# Mutating a nanobody against a DUF6527 family protein

The target was a DUF6527 family protein from Bacteroidota, possibly a single domain of it.

Target sequence: MMKFKHVFMTEIPQDPEQGILYVSIQYKVVVHLCACGCKNKVVTRLSPKDWELTFDGNGITLYPSIGNWNFKCQSHYWVKNNSIIDINDKPKVEKRKKKNFFSFFKLF

Starting nanobody (numbered sequentially, without an antibody scheme): EVQLVESGGGLVQAGGSLRLSCAASGSISSIFESGWYRQAPGKQRVVVASITSKGTTRYSNSVKGRFTISRDNAKNTVYLQMNSLKPEDTAVYYCWLLTGNNSLYWGQGTQVTVSS

The predicted pose of the binder on its target:
Amino acid sequence: MMKFKHVFMTEIPQDPEQGILYVSIQYKVVVHLCACGCKNKVVTRLSPKDWELTFDGNGITLYPSIGNWNFKCQSHYWVKNNSIIDINDKPKVEKRKKKNFFSFFKLF
Amino acid sequence: EVQLVESGGGLVQAGGSLRLSCAASGSISSIFESGWYRQAPGKQRVVVASITSKGTTRYSNSVKGRFTISRDNAKNTVYLQMNSLKPEDTAVYYCWLLTGNNSLYWGQGTQVTVSS
Repeated sequence: MMKFKHVFMTEIPQDPEQGILYVSIQYKVVVHLCACGCKNKVVTRLSPKDWELTFDGNGITLYPSIGNWNFKCQSHYWVKNNSIIDINDKPKVEKRKKKNFFSFFKLF
Repeated sequence: EVQLVESGGGLVQAGGSLRLSCAASGSISSIFESGWYRQAPGKQRVVVASITSKGTTRYSNSVKGRFTISRDNAKNTVYLQMNSLKPEDTAVYYCWLLTGNNSLYWGQGTQVTVSS
């Protein structure tokens, strides 16, 4: 699980660093470089219709997830308490039929 | 402890329609977001659609205007209505579910095959 740093500031750098969430309350945006490492800039607008920012004194949460589906990488992740949760990561797909298929062949 | 059960896949002719369902069982906290991915043979898994707890929907460009994602919170079920199906829509479709307590669940997948 990847973790970004965050910085509150008014003027977001034109050349942001990887691994940093740049938060501008005045301009109502959060900017970062895509968590996949493709270096595309991701801008999340803060509004009732777009993204909600929650800051609990320790970390930044953005709701809903960030879907970079116009990027070649097609990254999709949720930012919770500065951690990146990759939604396109499929950790729990079971291949029981494949294993049972091989076991079945052994019985023949 | 949460299981996702997909249904509604199958074989359909091009131009036809299918409705996929993804029912969540077990004890579920609040659902932040859910949606669908698909994986065609030999290809990378790609997004199809997502829906938030507030009902905001997002679609990939390849399905926009043809597919509709919806959810029934009382039944903990997510639907994908697929209209005007094309052979390029042939894939295994996977549902996913992100809860407010940082848990991500995936379904086992349901096959959709669109013949020309």

All structures and binding effects described here were computed rather than measured.

## Trial 1: N102V+L104F

By the model's reckoning, N102V+L104F bound far more weakly than the starting sequence. In the binder's CDR3, N102 had rested against target K80 and I85, and L104 against I87. The variant could not be placed reliably, so its contacts offered no explanation.

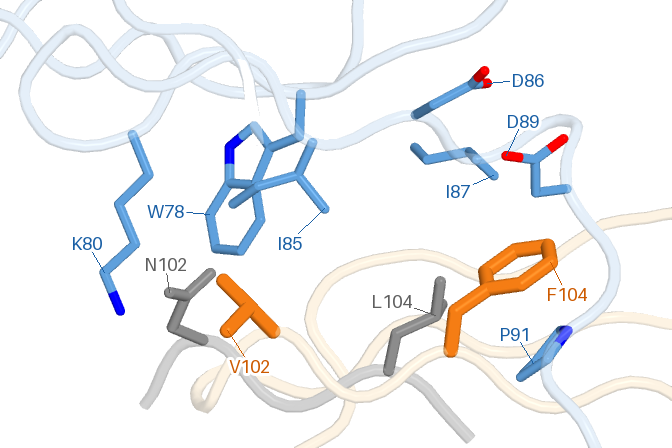
N102V+L104F near target K80, I85 and I87, with old side chains gray, new ones orange and target residues blue. These views use one predicted model apiece and draw its polar contacts as dashes; the discussion ignores those that don't recur across predictions.

## Trial 2: N102I

When N102I was modeled, the complex was essentially unaffected. Isoleucine kept the contacts with target K80 and I85 and also reached W78. The site evidently tolerated a branched hydrophobe, which cast some suspicion on L104F in trial 1.

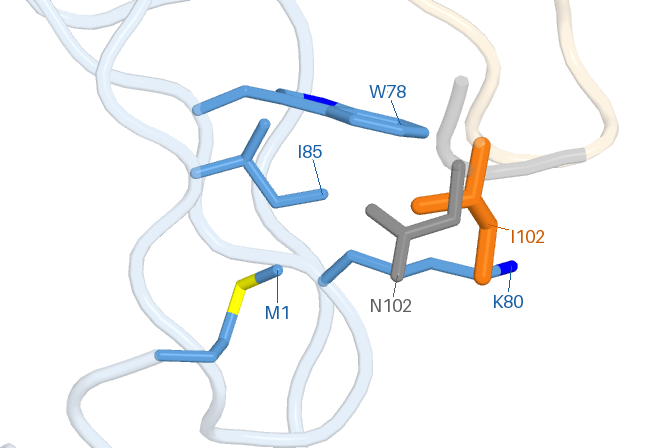
N102I beside target W78, K80 and I85.

## Trial 3: R58H

With R58H, predicted affinity was preserved. In CDR2, arginine had hydrogen-bonded to the backbone and side chain of target S65; histidine retained only the packing against W69. The binder moved, and new contacts, including a salt bridge from its R45 to target D89, may have compensated. The parent sequence stayed.

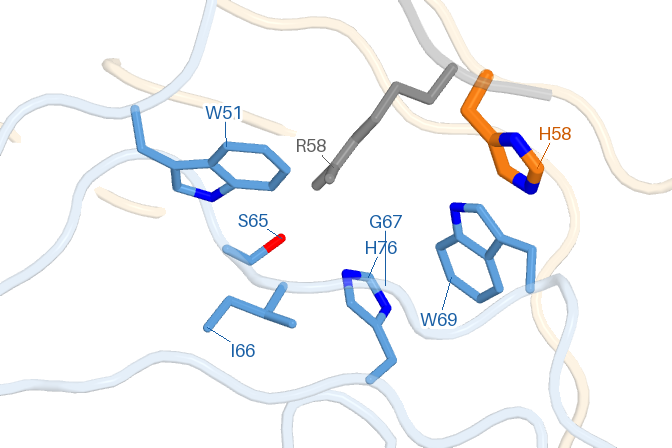
R58H near target S65 and W69.

## Trial 4: F32E

In the F32E variant, predicted binding was far stronger than in the parent sequence. This CDR1 phenylalanine had lain against target Y63 and W78, with a backbone hydrogen bond to Y63. Glutamate gave up Y63, kept W78 and formed a salt bridge with K80. Next door, binder E33 gained hydrogen bonds to target H76 and W78, so both charge pairing and a better-seated neighbor plausibly contributed. F32E was carried forward.

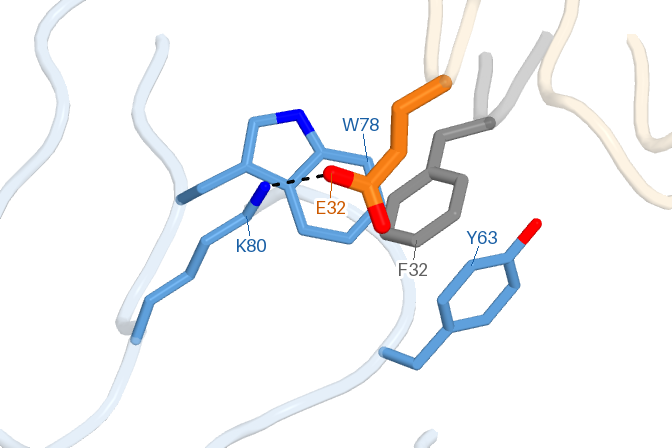
F32E among target Y63, W78 and K80.

## Trial 5: S53V+N102E

The computed effect of S53V+N102E was strongly detrimental. Valine, lacking a hydroxyl, lost the CDR2 serine's hydrogen bond to target Y63. E102 stayed against K80 and I85 but dropped asparagine's hydrogen bond to K80. Binder E32 and E33 also lost the polar contacts gained in trial 4, which may explain the severity.

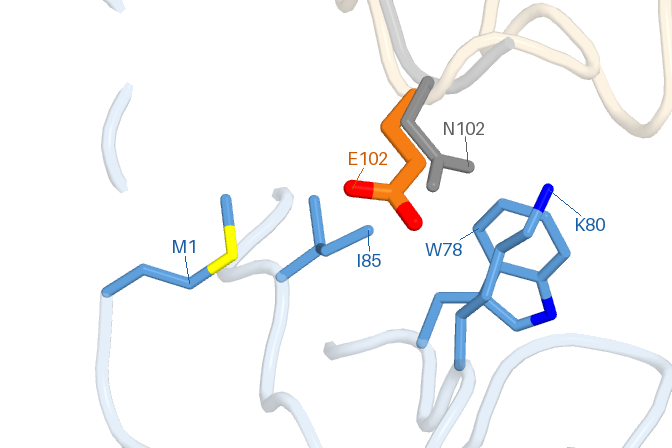
N102E beside target K80 and I85.

## Trial 6: S50N+L98P

The model judged S50N+L98P a far weaker binder than the parent sequence. In CDR2, N50 improved on serine's glancing contact with target W69 and hydrogen-bonded to H76. In CDR3, however, L98 had covered target W78, I85 and I87, whereas proline only grazed W78, and the binder shifted. Uncovering that hydrophobic patch was the likelier cost.

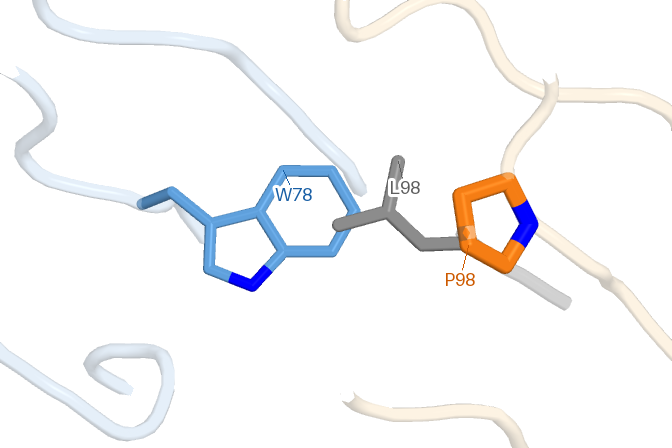
L98P near target W78, with the old binder laid onto the new pose.

## Trial 7: T52D

Modeling T52D left the complex about as stable as before. The CDR2 aspartate kept threonine's hydrogen bond to target Y63 and added packing there. The binder resettled, its framework gaining contacts with target Q74 but losing others with H76 and N88, apparently an even trade. The mutation was dropped.

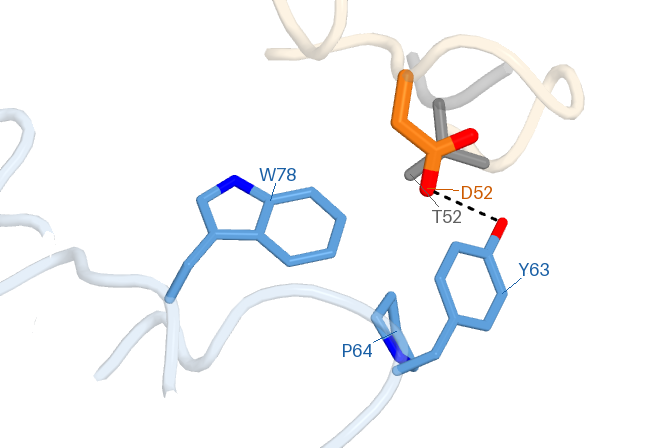
T52D beside target Y63 and P64.

## Trial 8: K54R+T57I

With K54R+T57I, predicted affinity climbed. In CDR2, arginine reproduced lysine's salt bridge to target E52, along with its packing and backbone hydrogen bond to Y63. Neither residue at 57 engaged the target consistently, and binder S53 lost its hydrogen bond to Y63. The contacts did not explain the gain. Both mutations joined the parent sequence.

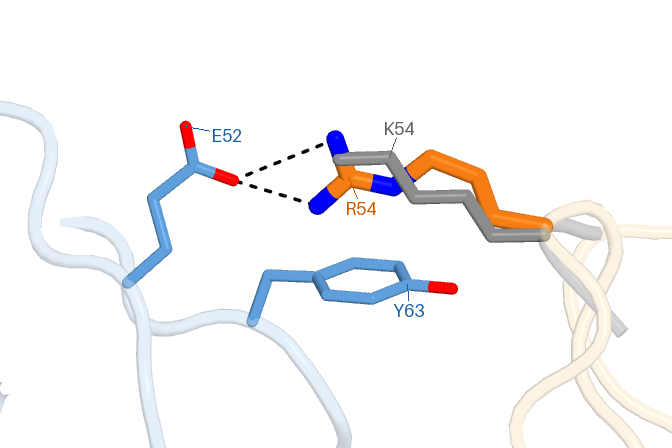
K54R beside target E52 and Y63.

## Trial 9: N102D

Predicted binding in the N102D variant was about as strong as in the parent sequence. Aspartate replaced the hydrogen bond to target K80 with a salt bridge and stayed against I85. Binder E32 already paired with that lysine, so a second acid may have had little to add. N102 was retained.

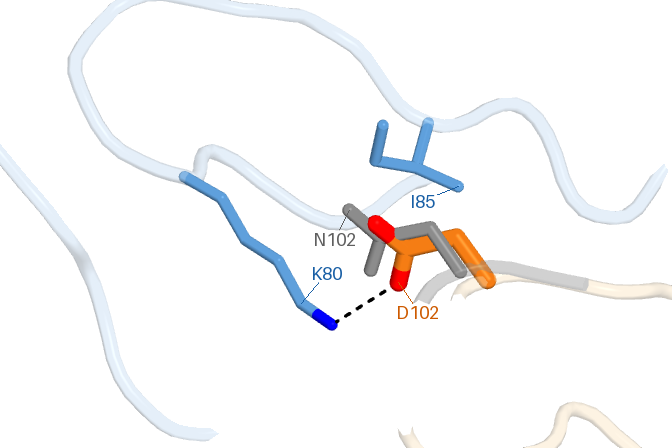
N102D beside target K80 and I85.

## Trial 10: R58D

The predicted effect of R58D was severely detrimental. Aspartate hydrogen-bonded to target W69 but lost arginine's packing there and both bonds to S65, while binder Y37 lost its own bond to W69. Histidine had given up S65 harmlessly on an earlier parent, so the lost packing or the negative charge seemed the likelier problem.

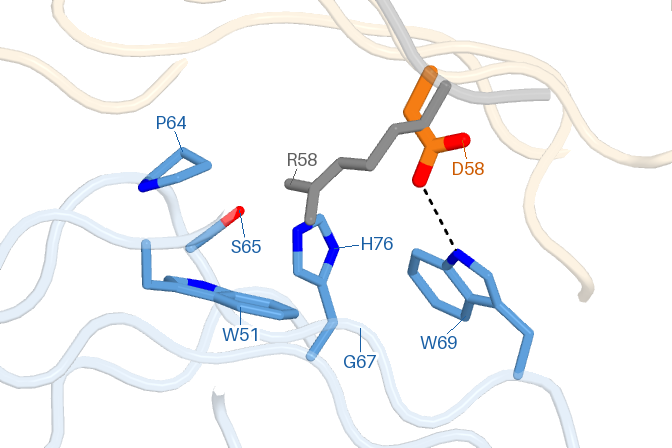
R58D near target S65 and W69.

## Trial 11: R54S+L104E

By the model's estimate, R54S+L104E bound more weakly than the parent sequence. Serine held on to target Y63 but forfeited the salt bridge with E52. Glutamate still touched target I87, though it put a charge against a hydrophobe, and binder W106 lost its hydrogen bond to the I87 backbone. Either mutation could have been responsible.

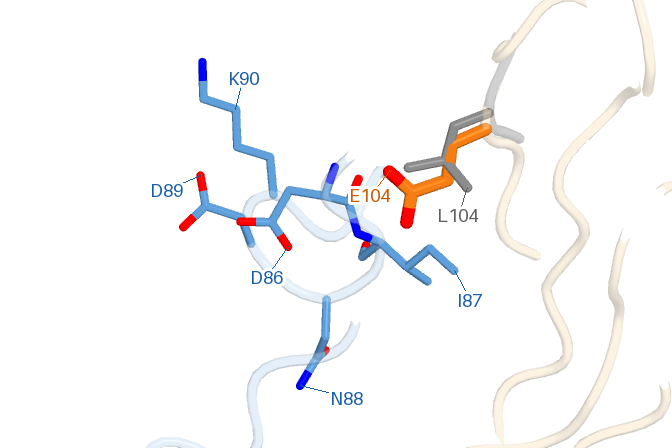
L104E near target D86, I87 and D89.

## Trial 12: S53D+T56I+G100D

When S53D+T56I+G100D was modeled, the complex was stabilized. In CDR2, S53 and T56 had only brushed the target; now D53 hydrogen-bonded to Y63, and I56 lay against Y63 and P64. In CDR3, D100 remained as marginal to target K80 as glycine had been. A closer fit around Y63 was a reasonable explanation, though no mutation was tested alone. All three were carried forward.

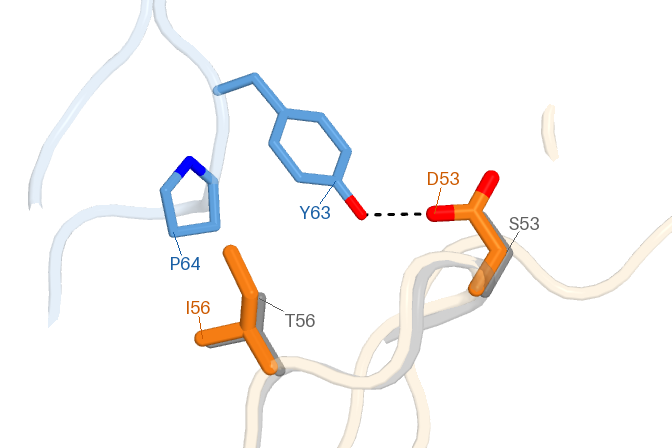
T56I and S53D beside target Y63 and P64.

## Trial 13: E32F+R54Y+R58G

With E32F+R54Y+R58G, predicted affinity fell sharply. The mutations removed the side chains that formed salt bridges with target K80 and E52, along with the arginine spanning S65 and W69. No dependable placement emerged, so the damage could not be apportioned.

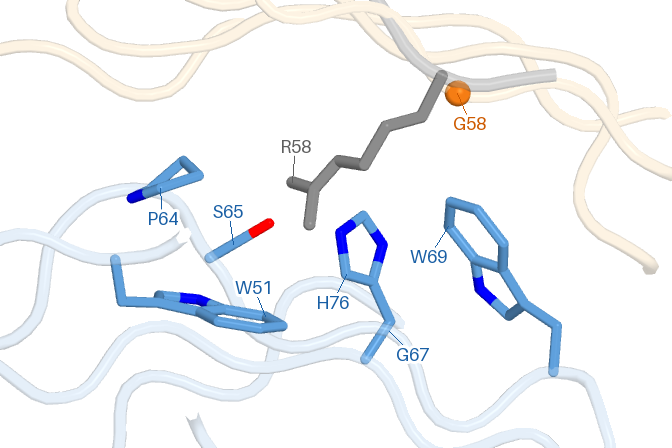
R58G near target S65 and W69.

## Trial 14: S50A

In the S50A variant, modeled binding matched that of the parent sequence. Serine had only skimmed target W69, and alanine made no lasting contact, suggesting that the hydroxyl contributed little. The parent sequence was kept.

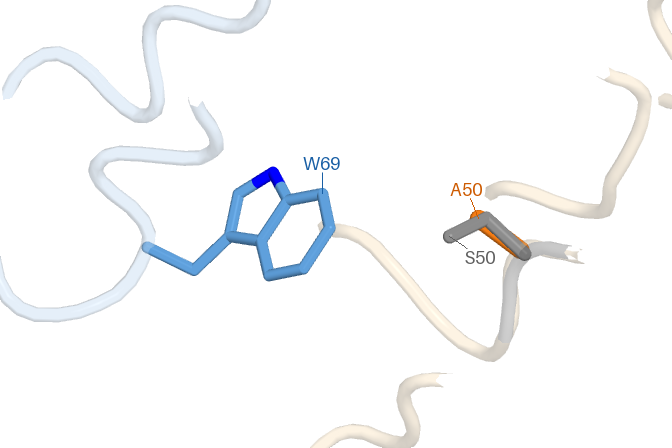
S50A near target W69.

## Trial 15: E33Q+W96Q

The computed effect of E33Q+W96Q was highly unfavorable. Q33 kept glutamate's hydrogen bonds to target S65 and W78 and added one to H76. In CDR3, Q96 exchanged tryptophan's broad packing against target H76 and I87 for a backbone hydrogen bond to I87. Losing the ring looked costly, although neutralizing E33 may also have mattered.

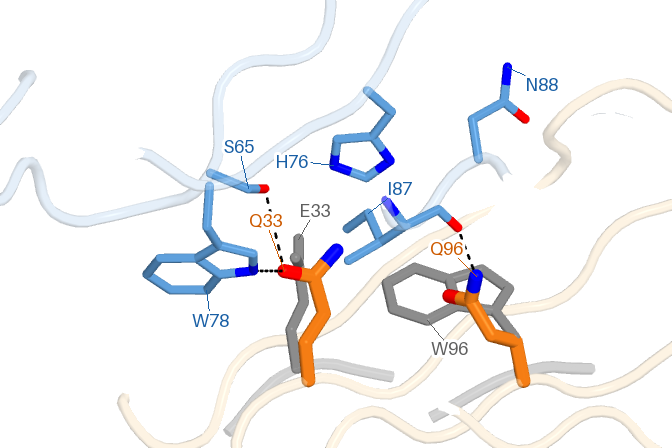
E33Q+W96Q among target S65, H76, W78 and I87.

## Trial 16: E33Q+R58T+W96V

The model rated E33Q+R58T+W96V a weaker binder than the parent sequence. Q33 again held target S65 and W78, but T58 lost S65 and scarcely reached W69. V96 kept I87 without H76, and the binder moved. The milder decline than in trial 15 was consistent with a hydrophobe suiting position 96 better than an amide.

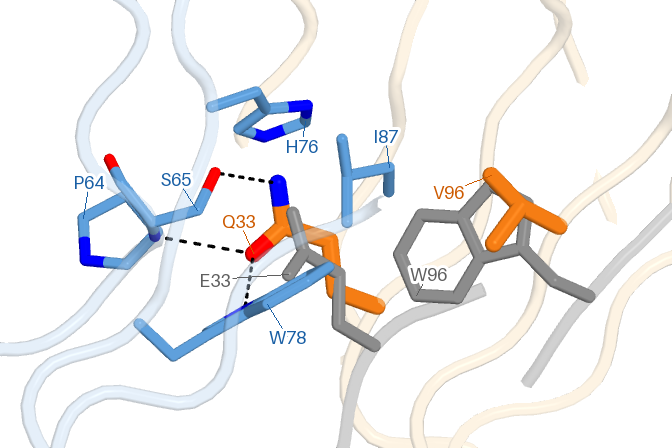
E33Q and W96V among target S65, H76, W78 and I87.

## Trial 17: E33Y+L98F+N102D

When E33Y+L98F+N102D was modeled, the complex was greatly destabilized, and no reliable arrangement was found. Binder E33 and L98 had both contacted target W78, so two larger rings may have crowded it. N102D, facing K80, was less suspect, having been neutral alone.

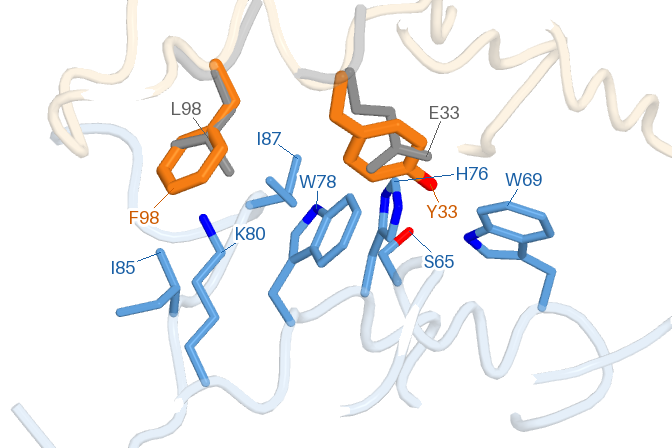
E33Y and L98F near target S65, W78, I85 and I87, with the variant laid onto the earlier design's pose.

## Trial 18: E32L+N102D

With E32L+N102D, predicted affinity held steady. Leucine stayed against target W78 but lost the salt bridge to K80, which D102 now supplied. The lysine might have needed just one acidic partner, from either loop, although E32L was never tested alone. The parent sequence stood.

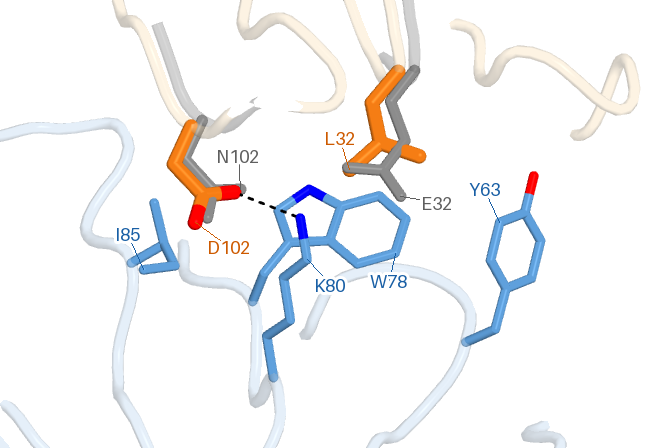
N102D and E32L near target W78, K80 and I85.

## Trial 19: L104I

In the L104I variant, predicted binding was comparable to that of the parent sequence. Leucine had sat against target I87, while isoleucine only skirted I85, D86 and I87. Close packing here appeared dispensable, at least with an aliphatic side chain. The mutation was not kept.

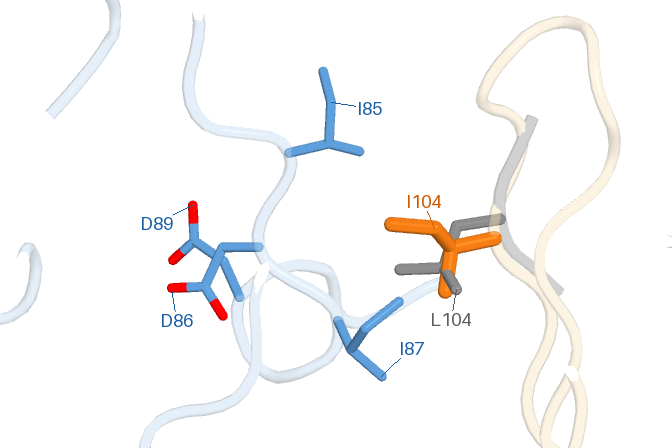
L104I near target I85, D86 and I87.

## What the predictions favor against this target

The best design came from trial 12 and carried F32E+S53D+K54R+T56I+T57I+G100D. It was predicted to bind far better than the starting nanobody, with a confidently modeled interface.

Final sequence: EVQLVESGGGLVQAGGSLRLSCAASGSISSIEESGWYRQAPGKQRVVVASITDRGIIRYSNSVKGRFTISRDNAKNTVYLQMNSLKPEDTAVYYCWLLTDNNSLYWGQGTQVTVSS

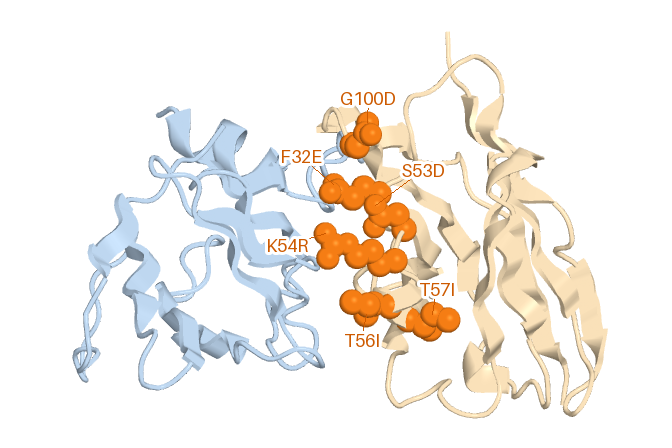
The whole final complex, with the target pale blue, the binder pale orange and side chains that differ from the start as orange spheres.

The predictions favor an acid within reach of target K80, best supported by binder E32, with no evident benefit from a second at 102. Beside it, they favor E33 hydrogen-bonding to target S65 and W78. Across target H76, W78, I85 and I87, they favor hydrophobic cover from binder W96 and L98, with leucine or isoleucine at 104.

In CDR2, the favored arrangement surrounds target Y63 with hydrogen-bonding residues at 52 and 53 and a hydrophobe at 56, while a basic residue at 54 pairs with target E52. Position 58 suits arginine or histidine, both able to lie against target W69. Framework Y37 and W106, never mutated, add hydrogen bonds to target W69, H76 and the I87 backbone.

The clearest thing to avoid is aspartate at 58. The predictions also disfavor smaller residues at 96, proline at 98, loss of the base at 54 and aromatic replacements at 33, 98 or 104, though these were only tested alongside other mutations.